The target was the HPt domain-containing protein from Cloacibacillus evryensis.

Target sequence: MNINRLQQAGIDYKGGLARFLGDQELYEMVLMAFLTDDNLEKARLALGRGDREALFSCAHELKGSSGNSNMTGLYAASCELVSLLRGGADIGGAETAAGFARFEKAYTAAREGIKEASEA

Starting minibinder sequence: SEEEKLADLVARLFRIFIIRAEESGDPESFEEYKKQFISDASNITGMDEEEVQEFFDILIKLYNKFFAKRND

Here is the predicted structure of the unmutated complex.
């Protein structure tokens, strides 16, 4: 995979490879598996219907998976959204909307980065 | 065979789980790493998480039998 493209997408490849004990094939398979994730779509639906619990679940899931794969950009955005919701931010409020926008941007960047990095 | 390839992938993921869990030594981190293992194995192999959980339970019993006894 194109490592520079992954880094531009908020994916720290070197740190992620170290977390997978240098198993490049395995680490890249885990990255490619992210292309099948549906948590952003679920999160959009949850936000639209005001379902705080479902939105939190999606953000918390992506915090875990992004941390595992060292997707540091998505990890940071996921942590921020989790903290906002734990802190009692109104799901229809401006803080939640802004946090969700950053979360969506980071998620989309990671997905496109993995996709483009695999096309070389 | 296909079964051998899937078993190999799960075994490699389990090894990573064990190293992460041993480095932390923390029960809360153990559950987090277990969740990560189940998710990764399910996503890579196409097995559902219940099926992966059954493999985890077998692997952890074998690990505890052979390696935890050595450390005691």
């Amino acid at each position: 995979m194109n490592i520079n493209r992954l880094q531009q997408a908020g994916i720290d490849y070197k740190g992620g490879l170290a977390r997978f004990l240098g198993d490049q094939e395995l680490y890249e398979m885990v990255l490619m598996a992210f292309l099948t994730d549906d948590n952003l779509e679920k999160a959009r639906l949850a936000l639209g219907r005001g379902d705080r619990e479902a939105l939190f679940s999606c953000a918390h899931e992506l915090k875990g998976s992004s941390g595992n794969s060292n997707m540091t950009g998505l990890y940071a955005a996921s942590c921020e959204l989790v903290s906002l919701l734990r802190g009692g931010a109104d799901i229809g409020g401006a803080e939640t909307a802004a946090g969700f926008a950053r979360f969506e941007k980071a998620y989309t960047a990671a997905r496109e980065g993995i996709k483009e990095a695999s096309e070389a | 065979s296909e079964e051998e390839k899937l078993a190999d992938l799960v075994a490699r993921l389990f090894r990573i789980f064990i190293i992460r869990a041993e480095e932390s030594g923390d029960p809360e981190s153990f559950e987090e790493y277990k969740k990560q293992f189940i998710s990764d194995a399910s996503n890579i192999t196409g097995m559902d998480e219940e099926e992966v959980q059954e493999f985890f339970d077998i692997l952890i019993k074998l690990y505890n039998k052979f390696f935890a006894k050595r450390n005691d």

Every structure and effect on binding described here was predicted by computer rather than measured.

## Candidate 1: positions 3, 19 and 47

Versus the starting design, which served as the first parent sequence, changing Glu3 to Lys, Ile19 to Val and Met47 to Leu left predicted binding about the same. In the binder's first helix, the smaller Val19 still rested against target Leu21. Positions 3 and 47 had no consistent contact with the target before or after. The changes were not kept.

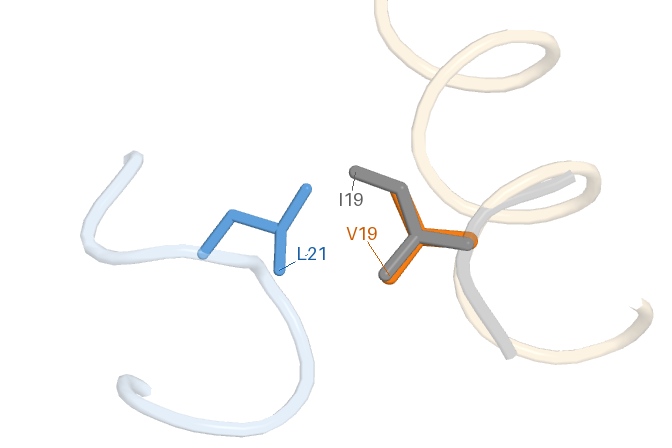
Binder Ile19 to Val beside target Leu21, with the old side chain in gray, the new one in orange and the target in blue. Only one of the repeated predictions is pictured each time, with dashes for its possible hydrogen bonds; only those that persist from model to model count as bonds in the text.

## Candidate 2: positions 16, 20 and 35

In the variant with Ile16 to Met, Arg20 to Gln and Lys35 to Glu, predicted recognition of the target was far poorer than in the parent sequence. Ile16 had nestled against target Phe20 and Leu21, Arg20 had hydrogen-bonded to target Asn68 and the Arg19 backbone, and Lys35 had paired with target Glu61. The variant could not be placed reliably, so repulsion from the reversed charge was only one possible cause.

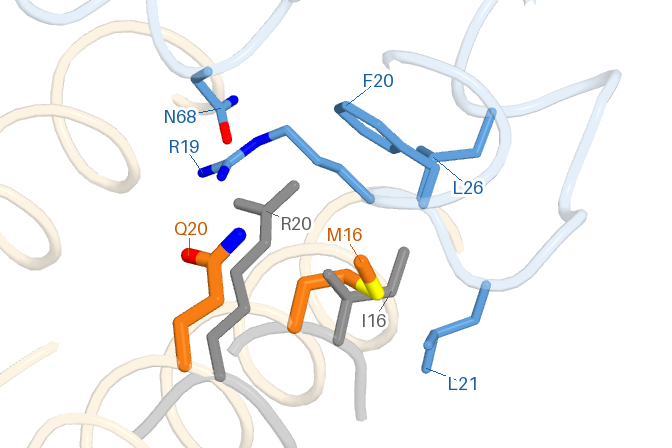
Binder Ile16 to Met and Arg20 to Gln, with target Arg19, Phe20, Leu21 and Asn68.

## Candidate 3: positions 15, 16 and 44

The variant carrying Arg15 to Lys, Ile16 to Val and Ile44 to Val behaved as an improved binder in the prediction. Lys15 gained a contact with target Leu21, Val16 held on to target Phe20 and Leu21, and Val44, in the second helix, touched target Val30 as well as Met29. Smaller side chains may have fitted this hydrophobic surface more snugly, though none was tested alone. This became the parent sequence.

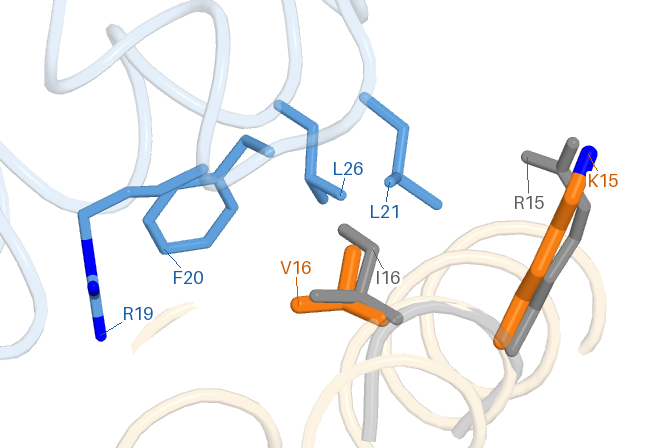
Binder Ile16 to Val and Arg15 to Lys, with target Arg19, Phe20, Leu21 and Leu26.

## Candidate 4: position 40

When Asp40 to Asn was introduced, the computed verdict for binding was impairment. Like aspartate, asparagine touched target Val30 and hydrogen-bonded to target Asn68, but binder Arg20 lost its bond to the target's Arg19 backbone. The negative charge may have helped organize this polar cluster.

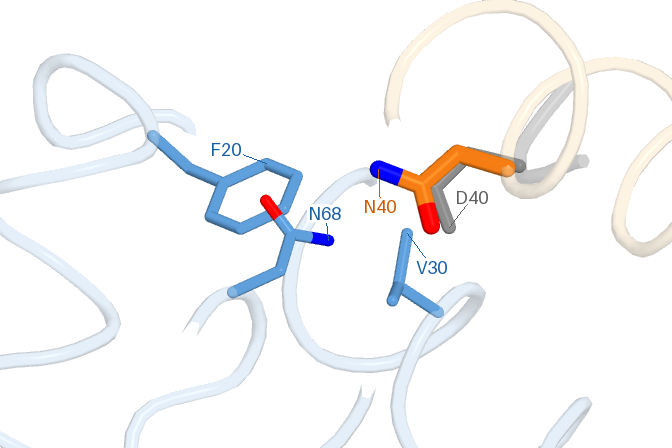
Binder Asp40 to Asn, with target Phe20, Val30 and Asn68.

## Candidate 5: positions 35, 43 and 44

Versus the parent sequence, a candidate with Lys35 to Ile, Asn43 to Phe and Val44 to Met was predicted to bind far worse. Ile35 gave up the salt bridge to target Glu61. Phe43 spread beyond target Ala33 to Met32 and Thr36, while Met44 kept target Met29 but traded Val30 for Leu26. The lost charge pair, the extra bulk or both could have been responsible.

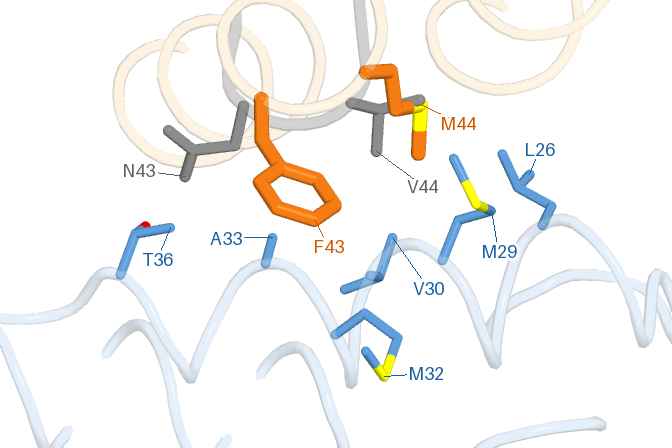
Binder Asn43 to Phe and Val44 to Met, with target Leu26, Met29, Val30, Met32, Ala33 and Thr36.

## Candidate 6: positions 15, 20 and 43

With Lys15 to Tyr, Arg20 to Tyr and Asn43 to Val, modelled recognition was poorer than in the parent sequence. Positions 15 and 43 kept their target partners, Leu21 and Ala33. Tyr20 bonded to target Arg19, though no longer to its backbone, and both it and binder Asp40 lacked the earlier hydrogen bonds to target Asn68. New packing by binder Gln36 and Phe37 apparently did not compensate.

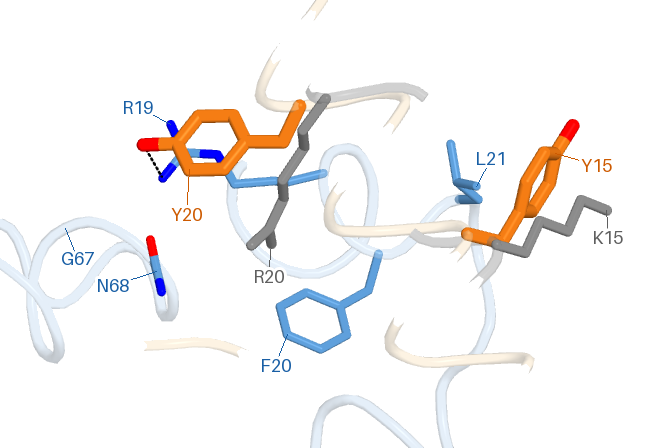
Binder Arg20 to Tyr and Lys15 to Tyr, with target Arg19, Phe20, Leu21 and Asn68.

## Candidate 7: positions 19, 40 and 71

The variant combining Ile19 to Gly, Asp40 to Asn and Asn71 to Leu was modelled as a compromised binder. Glycine left no side chain to meet target Leu21, and loop position 71 stayed out of the interface. Asn40 kept its contacts, but binder Arg20 again let go of the target's Arg19 backbone, and binder Lys35 parted from target Glu61. Since Asn40 had been unfavorable alone, the cost of glycine was unclear.

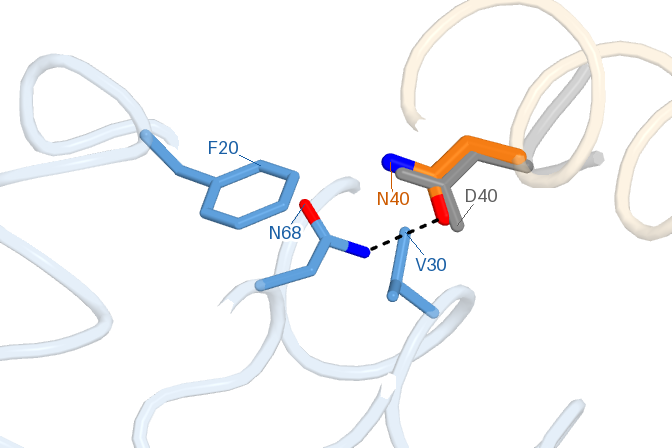
Binder Asp40 to Asn among target Phe20, Val30 and Asn68.

## Candidate 8: position 16

Introducing Val16 to Ala impaired predicted binding. Alanine still reached target Leu21 but no longer Phe20, and binder Arg20 lost its bond to the target's Arg19 backbone. Although binder Leu13 picked up a contact with Phe20, a lone methyl group at position 16 seemed too small for this hydrophobic patch.

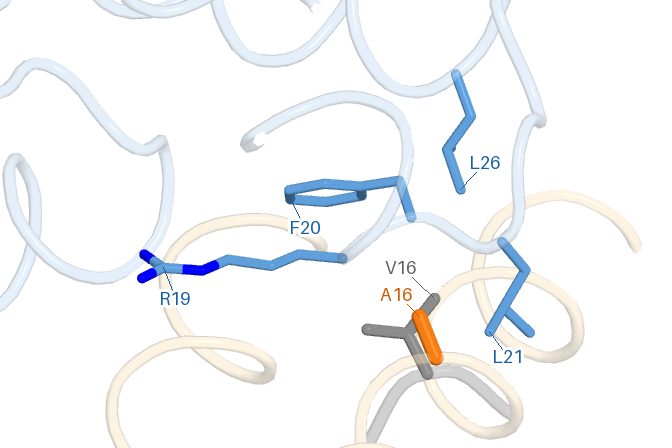
Binder Val16 to Ala, with target Arg19, Phe20, Leu21 and Leu26.

## Candidate 9: position 32

Versus the parent sequence, the Glu32 to Lys candidate was expected to bind about equally well. Glutamate had only grazed target Gly64, and lysine found no lasting partner, which probably explained why reversing the charge mattered so little. The parent sequence stayed as it was.

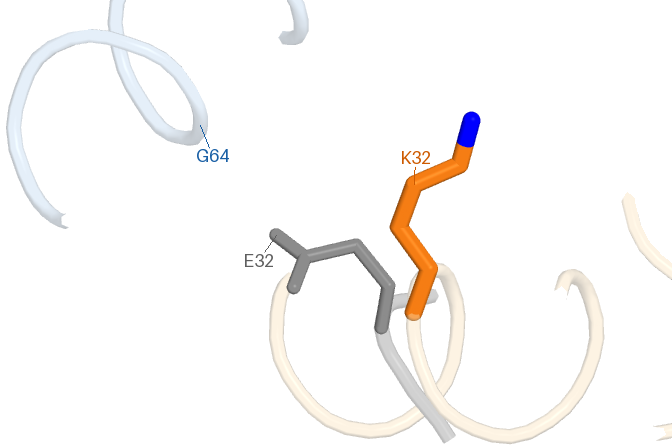
Binder Glu32 to Lys, with target Gly64.

## Candidate 10: position 20

In the Arg20 to Tyr variant, computed recognition was poorer than in the parent sequence. Tyrosine lay against target Arg19 and hydrogen-bonded to it, but lacked arginine's bonds to that residue's backbone and to target Asn68. Binder Lys35 also lost its salt bridge to target Glu61. These losses seemingly outweighed the removal of a like charge near Arg19 and a new bond from binder Gln36 to the target's Ser65 backbone.

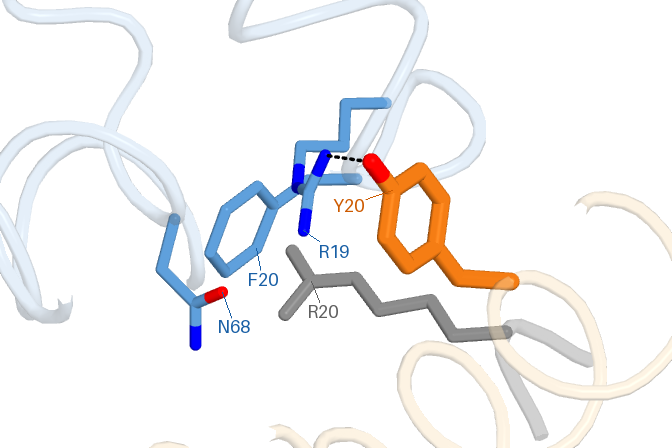
Binder Arg20 to Tyr, with target Arg19, Phe20 and Asn68.

## Candidate 11: positions 16, 36 and 40

The variant with Val16 to Ala, Gln36 to Met and Asp40 to Glu behaved as a severely compromised binder in the prediction. In the parent sequence, Val16 had covered target Phe20 and Leu21, while Gln36 and Asp40 both met target Asn68. No trustworthy bound arrangement emerged. Ala16, already unfavorable alone, probably contributed.

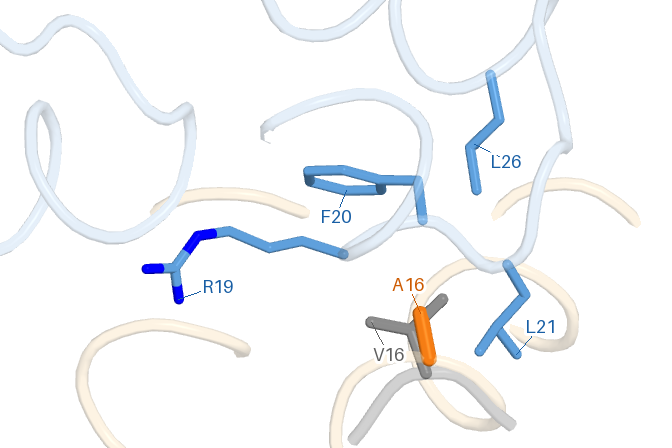
Binder Val16 to Ala, shown with target Arg19, Phe20, Leu21 and Leu26.

## Candidate 12: positions 5, 39 and 71

When Lys5 to Arg, Ser39 to Lys and Asn71 to Leu were introduced, the predicted verdict was improvement. Where serine had no stable partner, the longer, positive Lys39 formed a salt bridge with target Glu61. Arg5 merely brushed target Met29, and Leu71 remained outside the interface, making the salt bridge the likeliest explanation, though it was not isolated. All three changes entered the parent sequence.

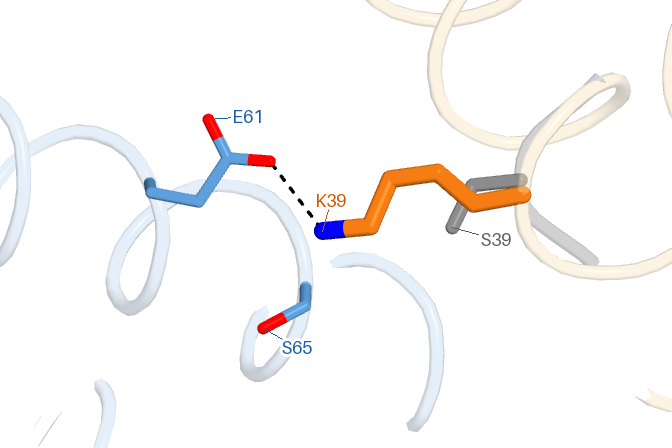
Binder Ser39 to Lys, with target Glu61 and Ser65.

## Candidate 13: positions 12, 36 and 43

Against the updated parent sequence, a candidate with Arg12 to Trp, Gln36 to Asn and Asn43 to His was predicted to bind far worse. Arg12 had formed salt bridges with target Asp23 and Glu25, which uncharged tryptophan cannot do. Gln36 and Asn43 had touched target Asn68 and Ala33, respectively. The variant's placement was too uncertain to show which change mattered most.

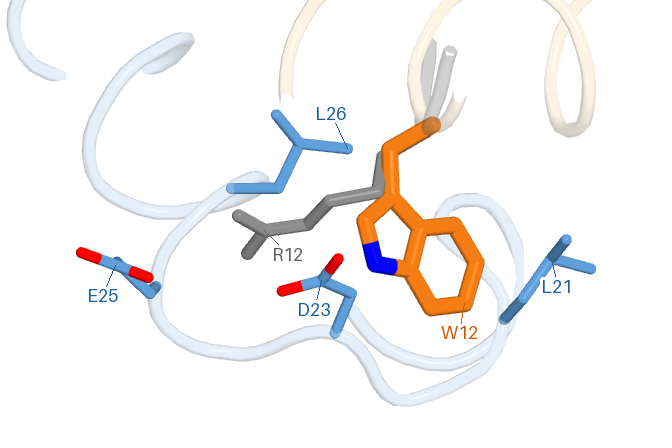
Binder Arg12 to Trp, with the variant laid onto the parent sequence's pose, beside target Leu21, Asp23, Glu25 and Leu26.

## Candidate 14: positions 13, 20 and 40

With Leu13 to Phe, Arg20 to Gln and Asp40 to Glu, predicted recognition roughly equalled that of the parent sequence. Phe13 reached target Val30 in addition to Leu26. Gln20 hydrogen-bonded to target Arg19 and its backbone instead of Asn68, and Glu40 also gave up its bond to Asn68. Binder Lys35 lost target Glu61. Gains and losses may have cancelled, and the changes were not kept.

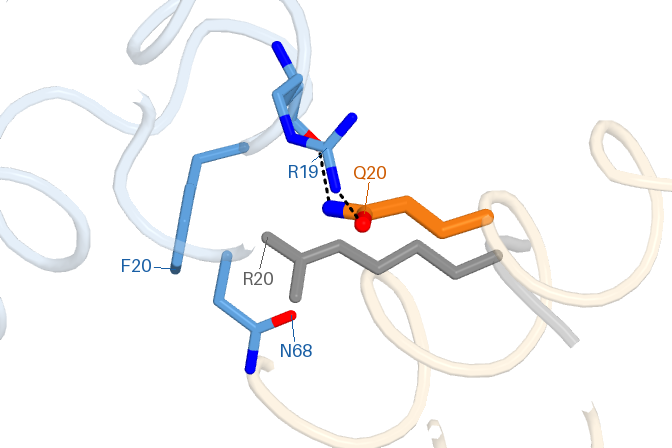
Binder Arg20 to Gln, with target Arg19, Phe20 and Asn68.

## Candidate 15: position 13

The Leu13 to Ala variant was modelled as a heavily compromised binder. Leucine had pressed against target Leu26, which alanine hardly reached, and the bridge from binder Lys35 to target Glu61 disappeared. Binder Phe37 gained contacts with target Phe20 and Asn68, but these apparently could not replace hydrophobic bulk at position 13.

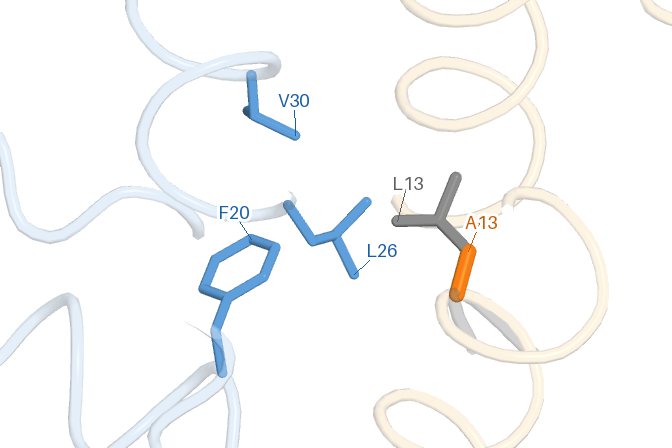
Binder Leu13 to Ala, with target Phe20, Leu26 and Val30.

## Candidate 16: position 20

When Arg20 to Asn was introduced, the computed verdict was essentially no change in binding. In this parent sequence, arginine bonded to target Asn68 but sat near the like charge of target Arg19. Neutral asparagine bonded to the Arg19 backbone instead, perhaps an even trade. Arginine stayed.

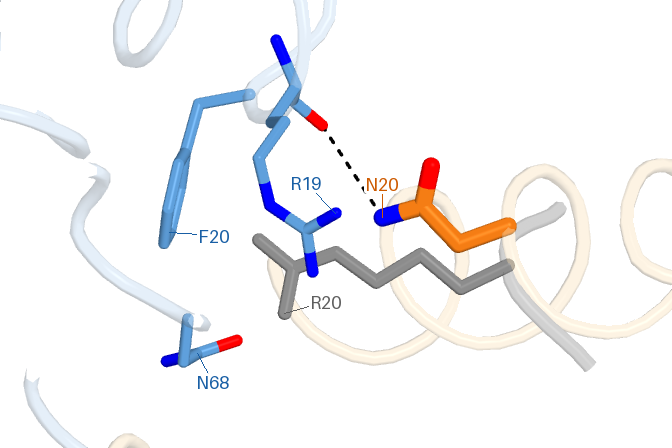
Binder Arg20 to Asn, with target Arg19, Phe20 and Asn68.

## Candidate 17: position 33

Versus the parent sequence, the Tyr33 to Glu candidate was predicted to bind better. Tyrosine had only skimmed target Arg19, whereas glutamate formed a salt bridge with it. Binder Arg20 now also leaned against Arg19, and the added negative charge may have eased their repulsion. Glu33 joined the parent sequence.

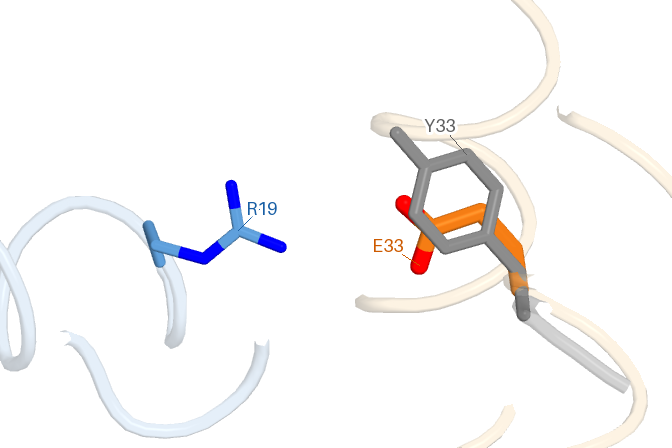
Binder Tyr33 to Glu, with target Arg19.

## Candidate 18: position 20

In the Arg20 to Glu variant, predicted recognition was poorer than in the parent sequence. Glutamate made a salt bridge with target Arg19 but lost the hydrogen bonds to its backbone and to target Asn68. Binder Lys35, Asp40 and Asn43 also lost touch with target Glu61, Val30 and Ala33, respectively. With binder Glu33 already available to Arg19, another acid may have added little while shifting the second helix.

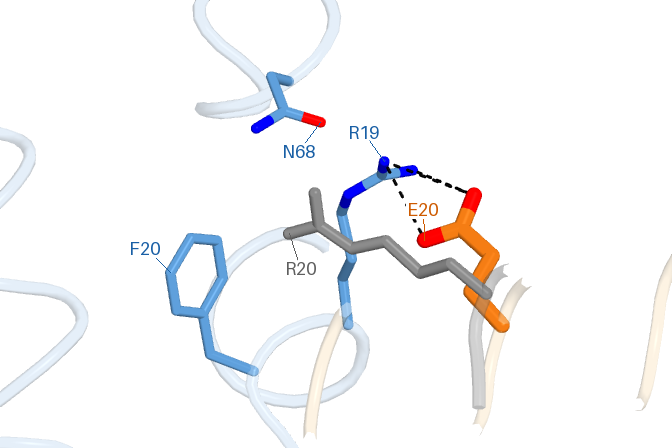
Binder Arg20 to Glu, with target Arg19, Phe20 and Asn68.

## What this target wants

Candidate 17 was the best design overall, with predicted binding far better than at the start. It carried Lys5 to Arg, Arg15 to Lys, Ile16 to Val, Tyr33 to Glu, Ser39 to Lys, Ile44 to Val and Asn71 to Leu.

Final sequence: SEEERLADLVARLFKVFIIRAEESGDPESFEEEKKQFIKDASNVTGMDEEEVQEFFDILIKLYNKFFAKRLD

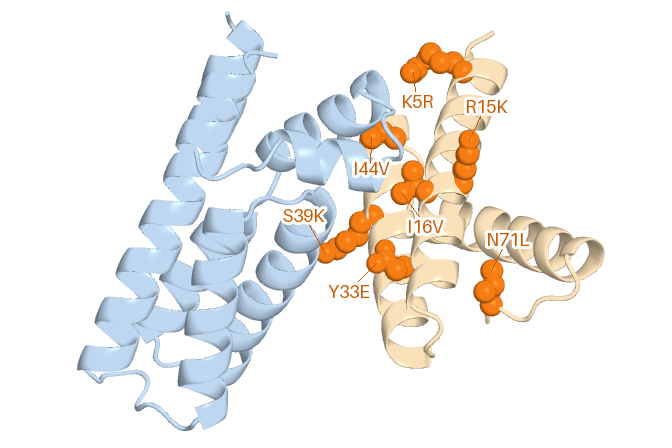
The whole final complex, with the target in pale blue, the binder in pale orange and side chains that differ from the start as orange spheres.

The predictions favored a well-fitted hydrophobic center, with binder Leu9, Leu13, Val16, Ile19 and Val44, helped by Lys15, covering target Phe20, Leu21, Leu26, Met29 and Val30. Position 13 called for a large nonpolar side chain, while valine sufficed at 16 and 44.

Around that center they favored complementary charges: binder Arg12 for target Asp23 and Glu25, binder Lys35 and Lys39 for target Glu61, and binder Glu33 for target Arg19. Binder Gln36 and Asp40 met target Asn68, and position 20 did best with a side chain able to hydrogen-bond to the target backbone, such as arginine or asparagine.

They argued against alanine at 13 or 16, tyrosine or glutamate at 20, and asparagine at 40. Combinations that replaced Arg12 or Lys35, including one that added bulk at 43 and 44, also fared badly. A new contact seemed most useful when it left the existing ones in place.